The starting design was an antibody Fv directed at a HicA family addiction module toxin from Cyanobacteriota.

Target: MPKKVRELKSILKQAGFTHKPAKGSHSKWKHPKLSTSIIIAGKDGDDAKSYLEKEVNEALEELNKIEQEEREEQEKKQE

Starting design: VH: QVQLVQSGAEVKKPGASVKVSCKASGYTFTSFLIHWVRQAPGQGLEWMGYIQPGDGDTKYHQNFKDRVTMTRDTSISTAYMELSRLRSDDTAVYYCARPDDGPRGLGIGAYWGQGTTVTVSS VL: DIVMSQSPSSLSASVGDRVTITCKSSQSLDFSGLSGFLFAWYQQKPGKSPKLLIYWASNRASGVPDRFSGSGSGTDFTLTISSLQPEDFATYYCQQSLDTITFGQGTKLEIK

Predicted starting complex, target first:
């Protein structure tokens, strides 16, 4: 079952993304640790397109990698 | 180093309101959601909602949305939860919580306040 | 809301025992080929705030001993404590975070 647009927005917000209005009814979602942004269109009750679910998934995986690397780097400084 | 310190215990009568504060330190306050969760005596955890301190955006669980208001003051890194029209079954410990960094923090979080006991009795 | 049903509601066990707690969600928590990231486990001792144990269904939070492990996907999730220690007697909660956030009803783990 596809996720709803509001569910993707909820996931992004919980993961530390912020958003601003973009062109039309779109919103642009950014995270300070990521260089790319995610554009979400559609009503909160709509099914999300699969490419959007994939983009959200990839952003979460990238954030996890970045934060794991930062934690490991801090541990090295304290050895 | 991340620390959430909540205001002290409250005793209220039915029909009153309560405003609980949660002062954050050790991190950039505007970068993380603050969740509010309550726990009635002997019961489980109940999520009430969250606030994004950076822009003040909120999301409330439907059971509370008519009675709860979540706010913040970014100048003192403090979040607030106000619950109105109190009933005896609002007696609970109220927690604020901040998620862990990034995707590890999906859900409520790794950092919790000490809890604020609110007792509603006639 | 997504209902999170824990089993058992309470459990008596001895130090050194292996314990398994399950949690079932009323709908799948899988997300575009990624499983478990909307699911977490918490530990709570009487009079204390909850403590995050497991995030993404299977990853231990910082400082959590490796005797705690989590697994599961879709609707079925499991927390395992491989050899109980005295400090592990507590109440355990599962949590989902798809849209609204809901917790299981809790599993109270008591000393036998």
């Amino acid at each position: 079952m596809p996720k709803k647009v509001r569910e993707l927005k909820s996931i992004l917000k919980q993961a530390g993304f912020t958003h601003k209005p973009a062109k039309g009814s779109h919103s642009k979602w950014k995270h300070p640790k990521l260089s790319t942004s995610i554009i979400i269109a559609g009503k909160d009750g709509d099914d999300a397109k699969s490419y959007l679910e994939k983009e959200v998934n990839e952003a979460l995986e990238e954030l996890n990698k970045i934060e794991q690397e930062e934690r490991e780097e801090q541990e090295k400084k304290q050895e | 180093q991340v620390q959430l310190v909540q205001s002290g215990a409250e005793v209220k009568k039915p029909g009153a309101s309560v405003k609980v504060s949660c002062k954050a330190s050790g991190y950039t306050f505007t970068s993380f959601l603050i969740h509010w969760v309550r726990q009635a005596p002997g019961q489980g955890l109940e999520w009430m909602g969250y606030i994004q301190p950076g822009d003040g955006d909120t999301k409330y669980h439907q059971n509370f949305k008519d009675r709860v208001t979540m706010t913040r003051d970014t100048s003192i890194s403090t979040a607030y939860m106000e619950l109105s029209r109190l009933r005896s079954d609002d007696t609970a410990v109220y927690y604020c919580a901040r998620p862990d960094d990034g995707p590890r923090g999906l859900g409520i979080g790794a950092y919790w306040g000490q809890g604020t006991t609110v007792t509603v009795s006639s | 809301d997504i209902v999170m049903s824990q089993s058992p509601s309470s459990l008596s066990a001895s130090v050194g025992d292996r314990v398994t707690i399950t949690c079932k969600s009323s709908q799948s928590l899988d997300f575009s080929g990624l499983s478990g990231f909307l699911f977490a486990w918490y530990q709570q001792k009487p009079g204390k705030s909850p403590k995050l144990l497991i995030y993404w269904a299977s990853n231990r939070a910082s400082g959590v001993p490796d005797r705690f492990s989590g697994s599961g996907s879709g609707t079925d999730f499991t927390l395992t404590i491989s050899s109980l220690q005295p400090e592990d007697f507590a109440t355990y909660y599962c949590q989902q975070s798809l849209d609204t956030i809901t917790f299981g009803q809790g599993t109270k783990l008591e000393i036998k």

Structures and binding effects were all computed, not measured. Numbering is sequential along each chain, and binder residues are labelled VH or VL.

The Fv sat mainly across the target's helices. VL Phe31 nestled among target Lys3, Leu8, Ile11, Glu53, Val56 and Asn57, while VH Leu106 covered target Ile11, Gln14 and Ala15. Salt bridges joined VH Asp57, VH Arg104 and VL Asp99 to target Lys13, Glu67 and Arg6, respectively.

## Candidate 1

Isoleucine in place of VH Leu33, leucine in place of VH Pro103, aspartate in place of VL Ser97 and threonine in place of VL Leu98 appeared to leave modelled binding far worse. The original residues had touched target Lys3, Glu7, Lys13, Gln14, Leu63 and Asn64. The candidate could not be placed reliably, so no new contacts explained the loss.

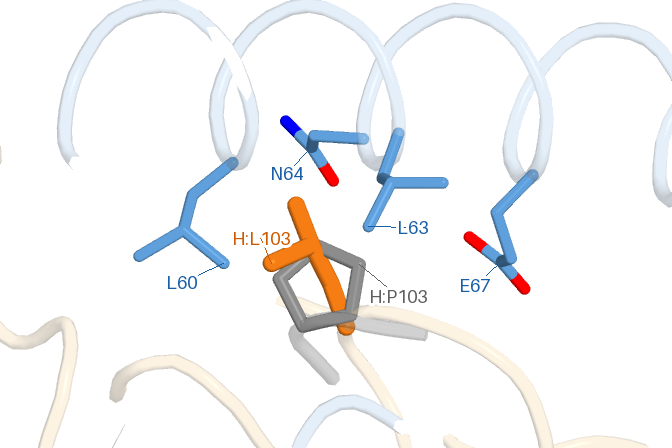
Leucine in place of VH Pro103 near target Leu60, Leu63, Asn64 and Glu67, with the old side chain gray, the new orange and the target blue. Only one of the repeated predictions is pictured each time, with dashes for its possible hydrogen bonds; the discussion ignores those that don't recur across predictions.

## Candidate 2

With asparagine in place of VL Asp30, predicted binding paralleled that of the parent, which was retained. Both residues made a backbone hydrogen bond from CDR-L1 to target Lys3, suggesting that the negative charge was dispensable.

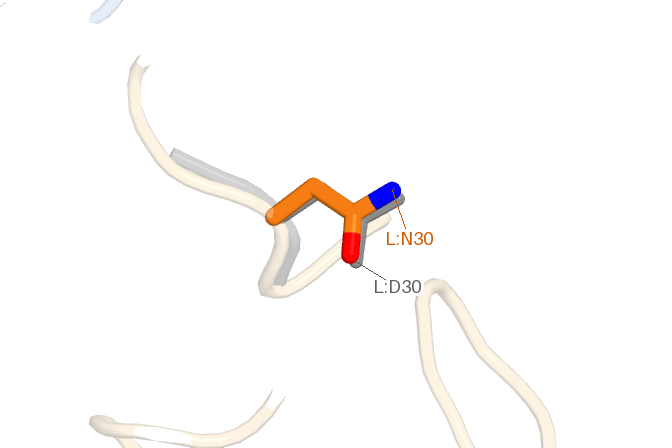
Asparagine in place of VL Asp30, with no target residue near enough to draw.

## Candidate 3

Lysine in place of VL Leu98 hurt predicted binding badly. The CDR-L3 leucine had rested against target Lys3 and Glu7. Its replacement brought a positive charge close to that lysine, probably repelling it, and VL Ser28 lost its backbone hydrogen bond to the same residue.

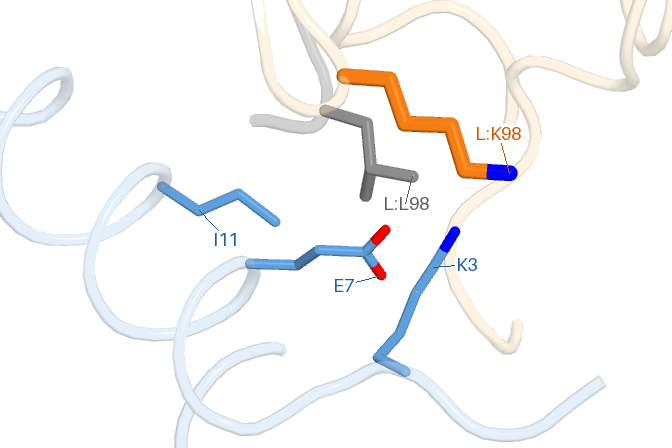
Lysine in place of VL Leu98, beside target Lys3, Glu7 and Ile11.

## Candidate 4

In the model, phenylalanine in place of VH Asp100 appeared to make a better binder, which became the parent. The CDR-H3 aspartate had only grazed target Arg71, and phenylalanine found no lasting partner, so the contacts did not explain the gain.

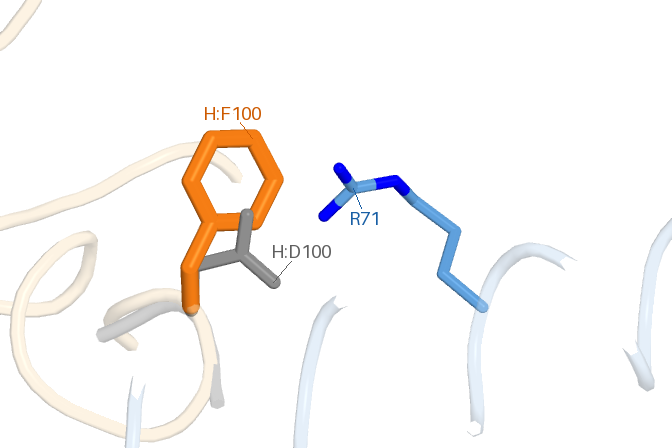
Phenylalanine in place of VH Asp100, with target Arg71.

## Candidate 5

The candidate with valine in place of VH Pro103 outperformed the parent in predicted binding and was carried forward. Valine kept this CDR-H3 position against target Leu60, Leu63 and Asn64 and added a backbone hydrogen bond to target Glu67. Proline lacks an amide hydrogen, so valine plausibly supplied a donor while preserving nonpolar packing.

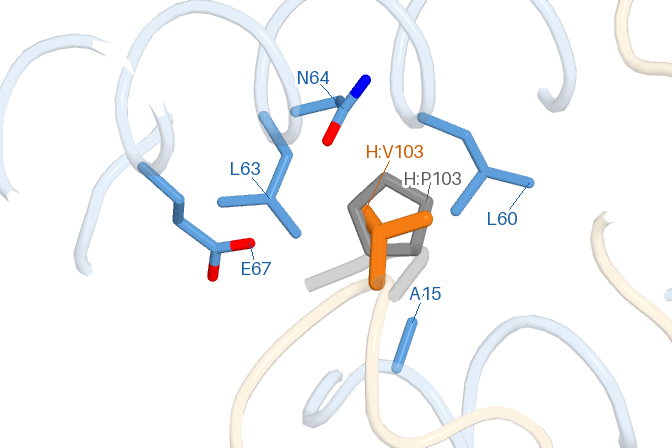
Valine in place of VH Pro103, among target Ala15, Leu60, Leu63, Asn64 and Glu67.

## Candidate 6

Together, tryptophan in place of VH Leu33, valine in place of VH Asp57, glutamate in place of VL Asp30 and asparagine in place of VL Trp56 hurt predicted binding. VH Trp33 reached target Lys13 as well as Gln14, and VL Glu30 kept the backbone bond to target Lys3. However, the salt bridges from VH Asp55 and VH Asp57 to target Lys13 disappeared, as did VL Trp56's contact with target Asn64. Stripping the lysine of acidic partners may have outweighed the added packing.

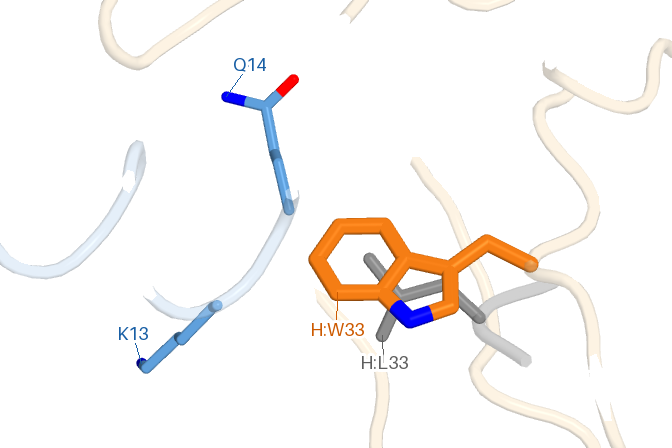
Tryptophan in place of VH Leu33, beside target Lys13 and Gln14.

## Candidate 7

Asparagine in place of both VH Gln52 and VL Ser28, serine in place of VH Ile108 and lysine in place of VL Ser32 appeared to improve modelled binding, and all were kept. In CDR-L1, VL Lys32 lay along target Glu53 and Asn57, where serine had reached only the latter, and VL Asn28 preserved the backbone bond to target Lys3. Neither new VH residue held a steady contact. Elsewhere, VL Gln27 gained a hydrogen bond to target Glu7, while several contacts with target Lys13 fell away. A long, positive side chain may have suited the glutamate, but its effect was not isolated.

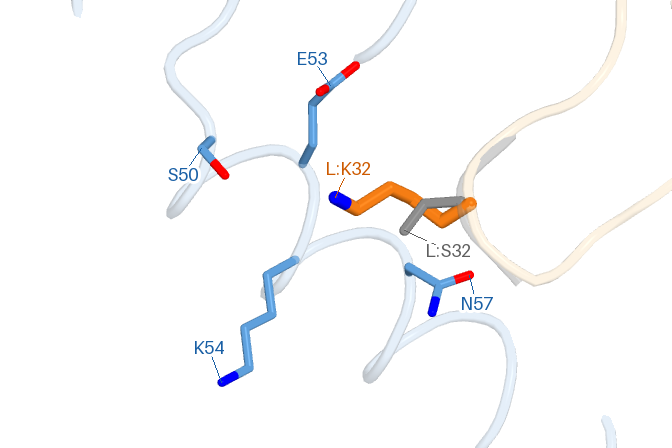
Lysine in place of VL Ser32, near target Ser50, Glu53, Lys54 and Asn57.

## Candidate 8

With glutamine in place of VL Gly33, phenylalanine in place of VL Leu34 and serine in place of VL Trp56, predicted binding surpassed the parent's, and the set was adopted. Glutamine hydrogen-bonded to target Glu61, which glycine had scarcely reached, and phenylalanine took over leucine's packing against target Leu60 and Glu61. VL Lys32 also gained a salt bridge to target Glu53. A closer CDR-L1 fit may have offset two losses: VL Trp56's contact with target Asn64 and VH Gly107's backbone bond to target Gln14.

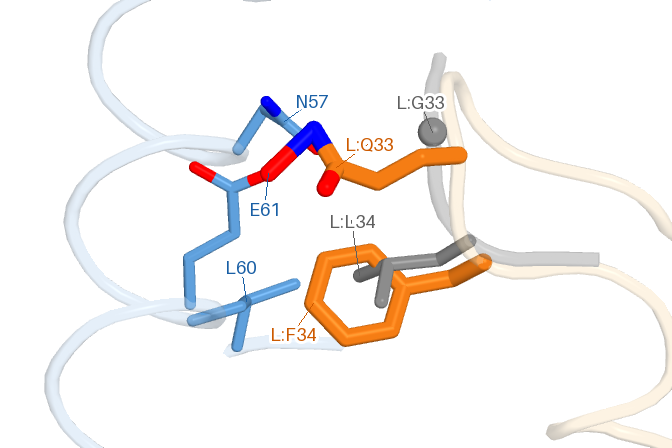
Phenylalanine in place of VL Leu34 and glutamine in place of VL Gly33, with target Asn57, Leu60 and Glu61.

## Candidate 9

Tyrosine in place of VL Asp30 was predicted to hurt binding severely. The pose shifted, this position and VL Asn28 lost their backbone bonds to target Lys3, and VL Phe31 came away from target Leu8 and Glu53. New VH contacts with target Phe17, Thr18 and His19 did not compensate. Since asparagine had been tolerated, ring bulk was a likelier cause than lost charge.

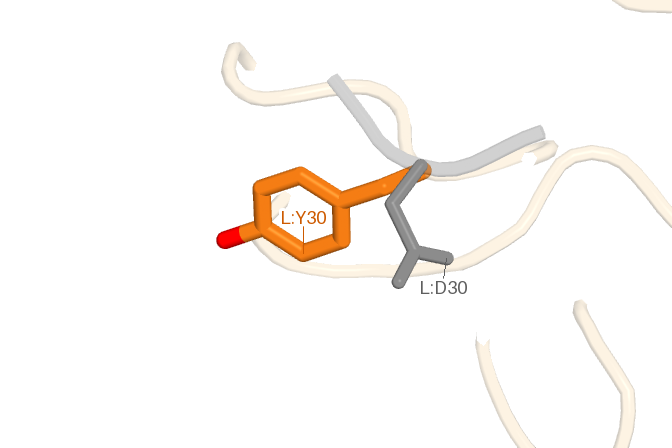
Tyrosine in place of VL Asp30, with the old binder overlaid on the new pose and no target residue close enough to draw.

## Candidate 10

Glutamate in place of VH Leu33, tyrosine in place of VH Gly102 and methionine in place of VH Leu106 left the Fv far worse at binding in the model. Glutamate traded packing on target Gln14 for a salt bridge to target Lys13, but VH Asp57 lost its own bridge there. Tyrosine, like glycine, only brushed the target. Methionine gave up leucine's hold on target Ile11, Gln14 and Ala15, a plausible but unisolated contributor.

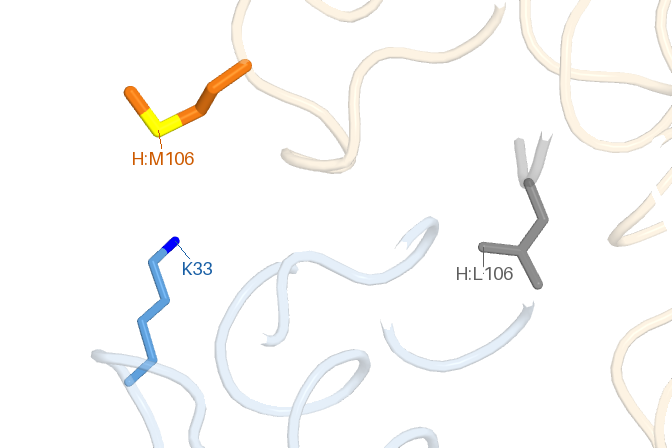
Methionine in place of VH Leu106, with target Lys33 and the old binder overlaid on the new pose.

## Candidate 11

Lysine in place of VL Leu98, now on the current parent, underperformed it in predicted binding. Leucine's packing against target Lys3, Glu7 and Ile11 and its backbone bond to target Ser10 gave way to a backbone bond to target Gln14. The pose shifted, and VH Leu106 left target Ile11. Charge again seemed a poor exchange for nonpolar packing.

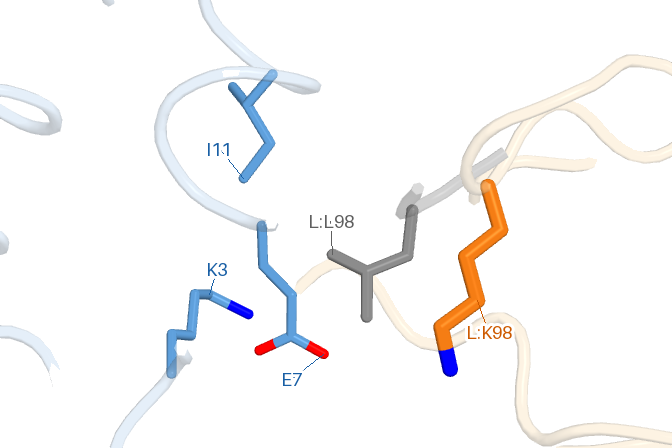
Lysine in place of VL Leu98, with target Lys3, Glu7 and Ile11.

## Candidate 12

Isoleucine in place of VL Leu29 was neutral for predicted binding and was not kept. Either isomer only skimmed target Lys3, consistent with a minor interface role, although VL Phe31 and VL Phe37 gained contacts with target Ile11 and Leu60, respectively.

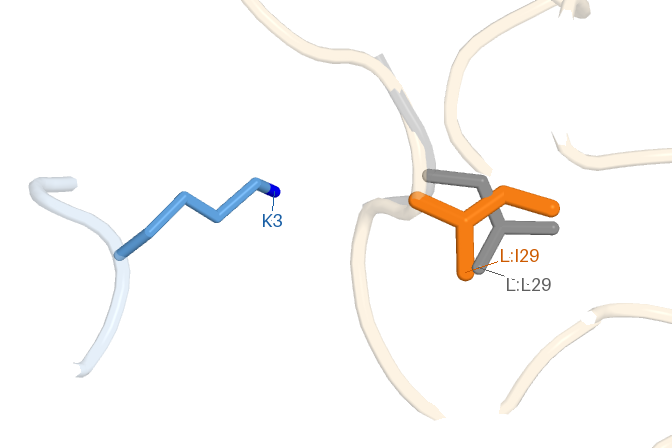
Isoleucine in place of VL Leu29, near target Lys3.

## Candidate 13

Serine in place of VH Arg104, tryptophan in place of VL Phe37, phenylalanine in place of VL Ser97 and glutamate in place of VL Leu98 appeared to weaken modelled binding greatly. Serine removed a like-charge pairing with target Arg71 but also the packing there. Tryptophan added target Leu60, and phenylalanine kept the backbone bond to target Gln14. Glutamate bridged to target Lys3, yet lost target Ile11 and sat near acidic target Glu7, suggesting that either charge could meet repulsion here. The grouped substitutions left the cause uncertain.

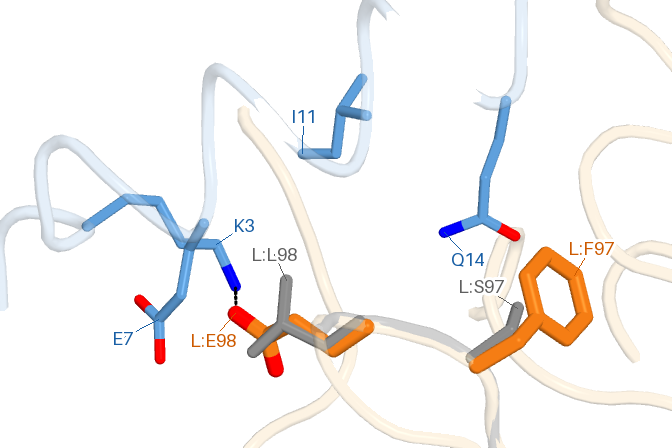
Glutamate in place of VL Leu98 and phenylalanine in place of VL Ser97, with target Lys3, Glu7, Ile11 and Gln14.

## Candidate 14

With threonine in place of VL Ser97, computed binding roughly matched the parent's, and serine stayed. The hydrogen bond from CDR-L3 to target Gln14 persisted, presumably because it ran through the backbone.

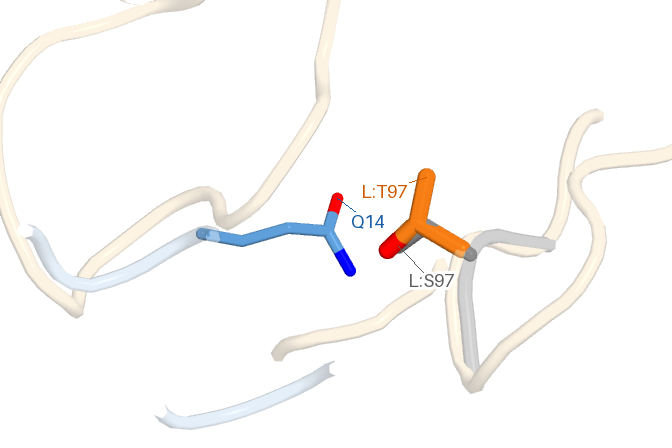
Threonine in place of VL Ser97, beside target Gln14.

## Candidate 15

Isoleucine in place of VH Tyr50, lysine in place of VH Leu106 and methionine in place of VL Ile101 hurt predicted binding sharply. The first and third positions had been marginal contacts in the parent. Lysine abandoned leucine's patch on target Ile11, Gln14 and Ala15, and VH Val103 lost target Leu63 and Glu67. That largely nonpolar patch probably suited a charge poorly, though lysine was not tested alone.

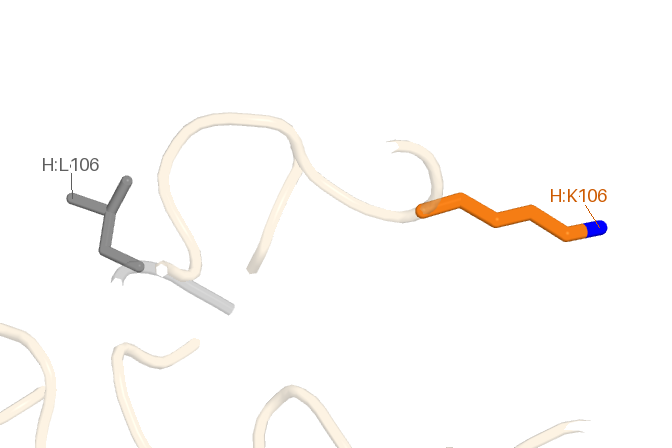
Lysine in place of VH Leu106, with the old binder overlaid on the new pose and no target residue within drawing range.

## The resulting design

Candidate 8 was the overall best, with a confidently modelled interface and predicted binding far better than the start. It carried VH Asn52, Phe100, Val103 and Ser108, and VL Asn28, Lys32, Gln33, Phe34 and Ser56.

Final design: VH: QVQLVQSGAEVKKPGASVKVSCKASGYTFTSFLIHWVRQAPGQGLEWMGYINPGDGDTKYHQNFKDRVTMTRDTSISTAYMELSRLRSDDTAVYYCARPFDGVRGLGSGAYWGQGTTVTVSS VL: DIVMSQSPSSLSASVGDRVTITCKSSQNLDFKQFSGFLFAWYQQKPGKSPKLLIYSASNRASGVPDRFSGSGSGTDFTLTISSLQPEDFATYYCQQSLDTITFGQGTKLEIK

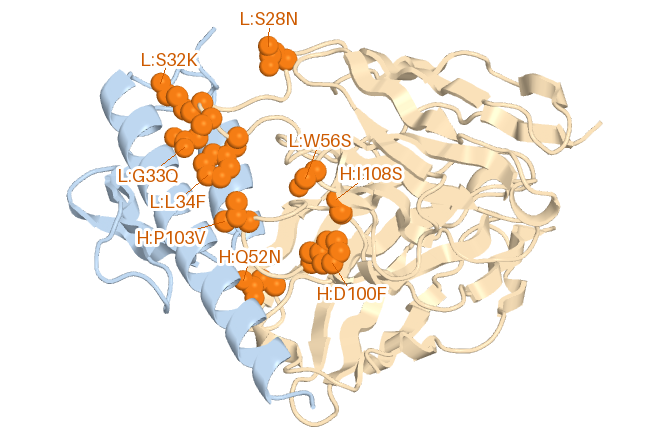
The whole final complex, with the target pale blue, the binder pale orange and side chains that differ from the start as orange spheres.

The predictions favored nonpolar side chains against the target's helices: an aromatic at VL Phe31, leucines at VH Leu106 and VL Leu98 around target Ile11, and VH Val103, whose backbone could bond to target Glu67. They also favored, as part of grouped substitutions, VL Lys32, Gln33 and Phe34 along target Glu53, Glu61 and Leu60. Acidic VH Asp57 and VL Asp99 remained paired with target Lys13 and Arg6.

The clearest things to avoid were lysine in place of VL Leu98 and tyrosine in place of VL Asp30. Every candidate that replaced VH Leu106 was also predicted to bind far worse, though always alongside other substitutions.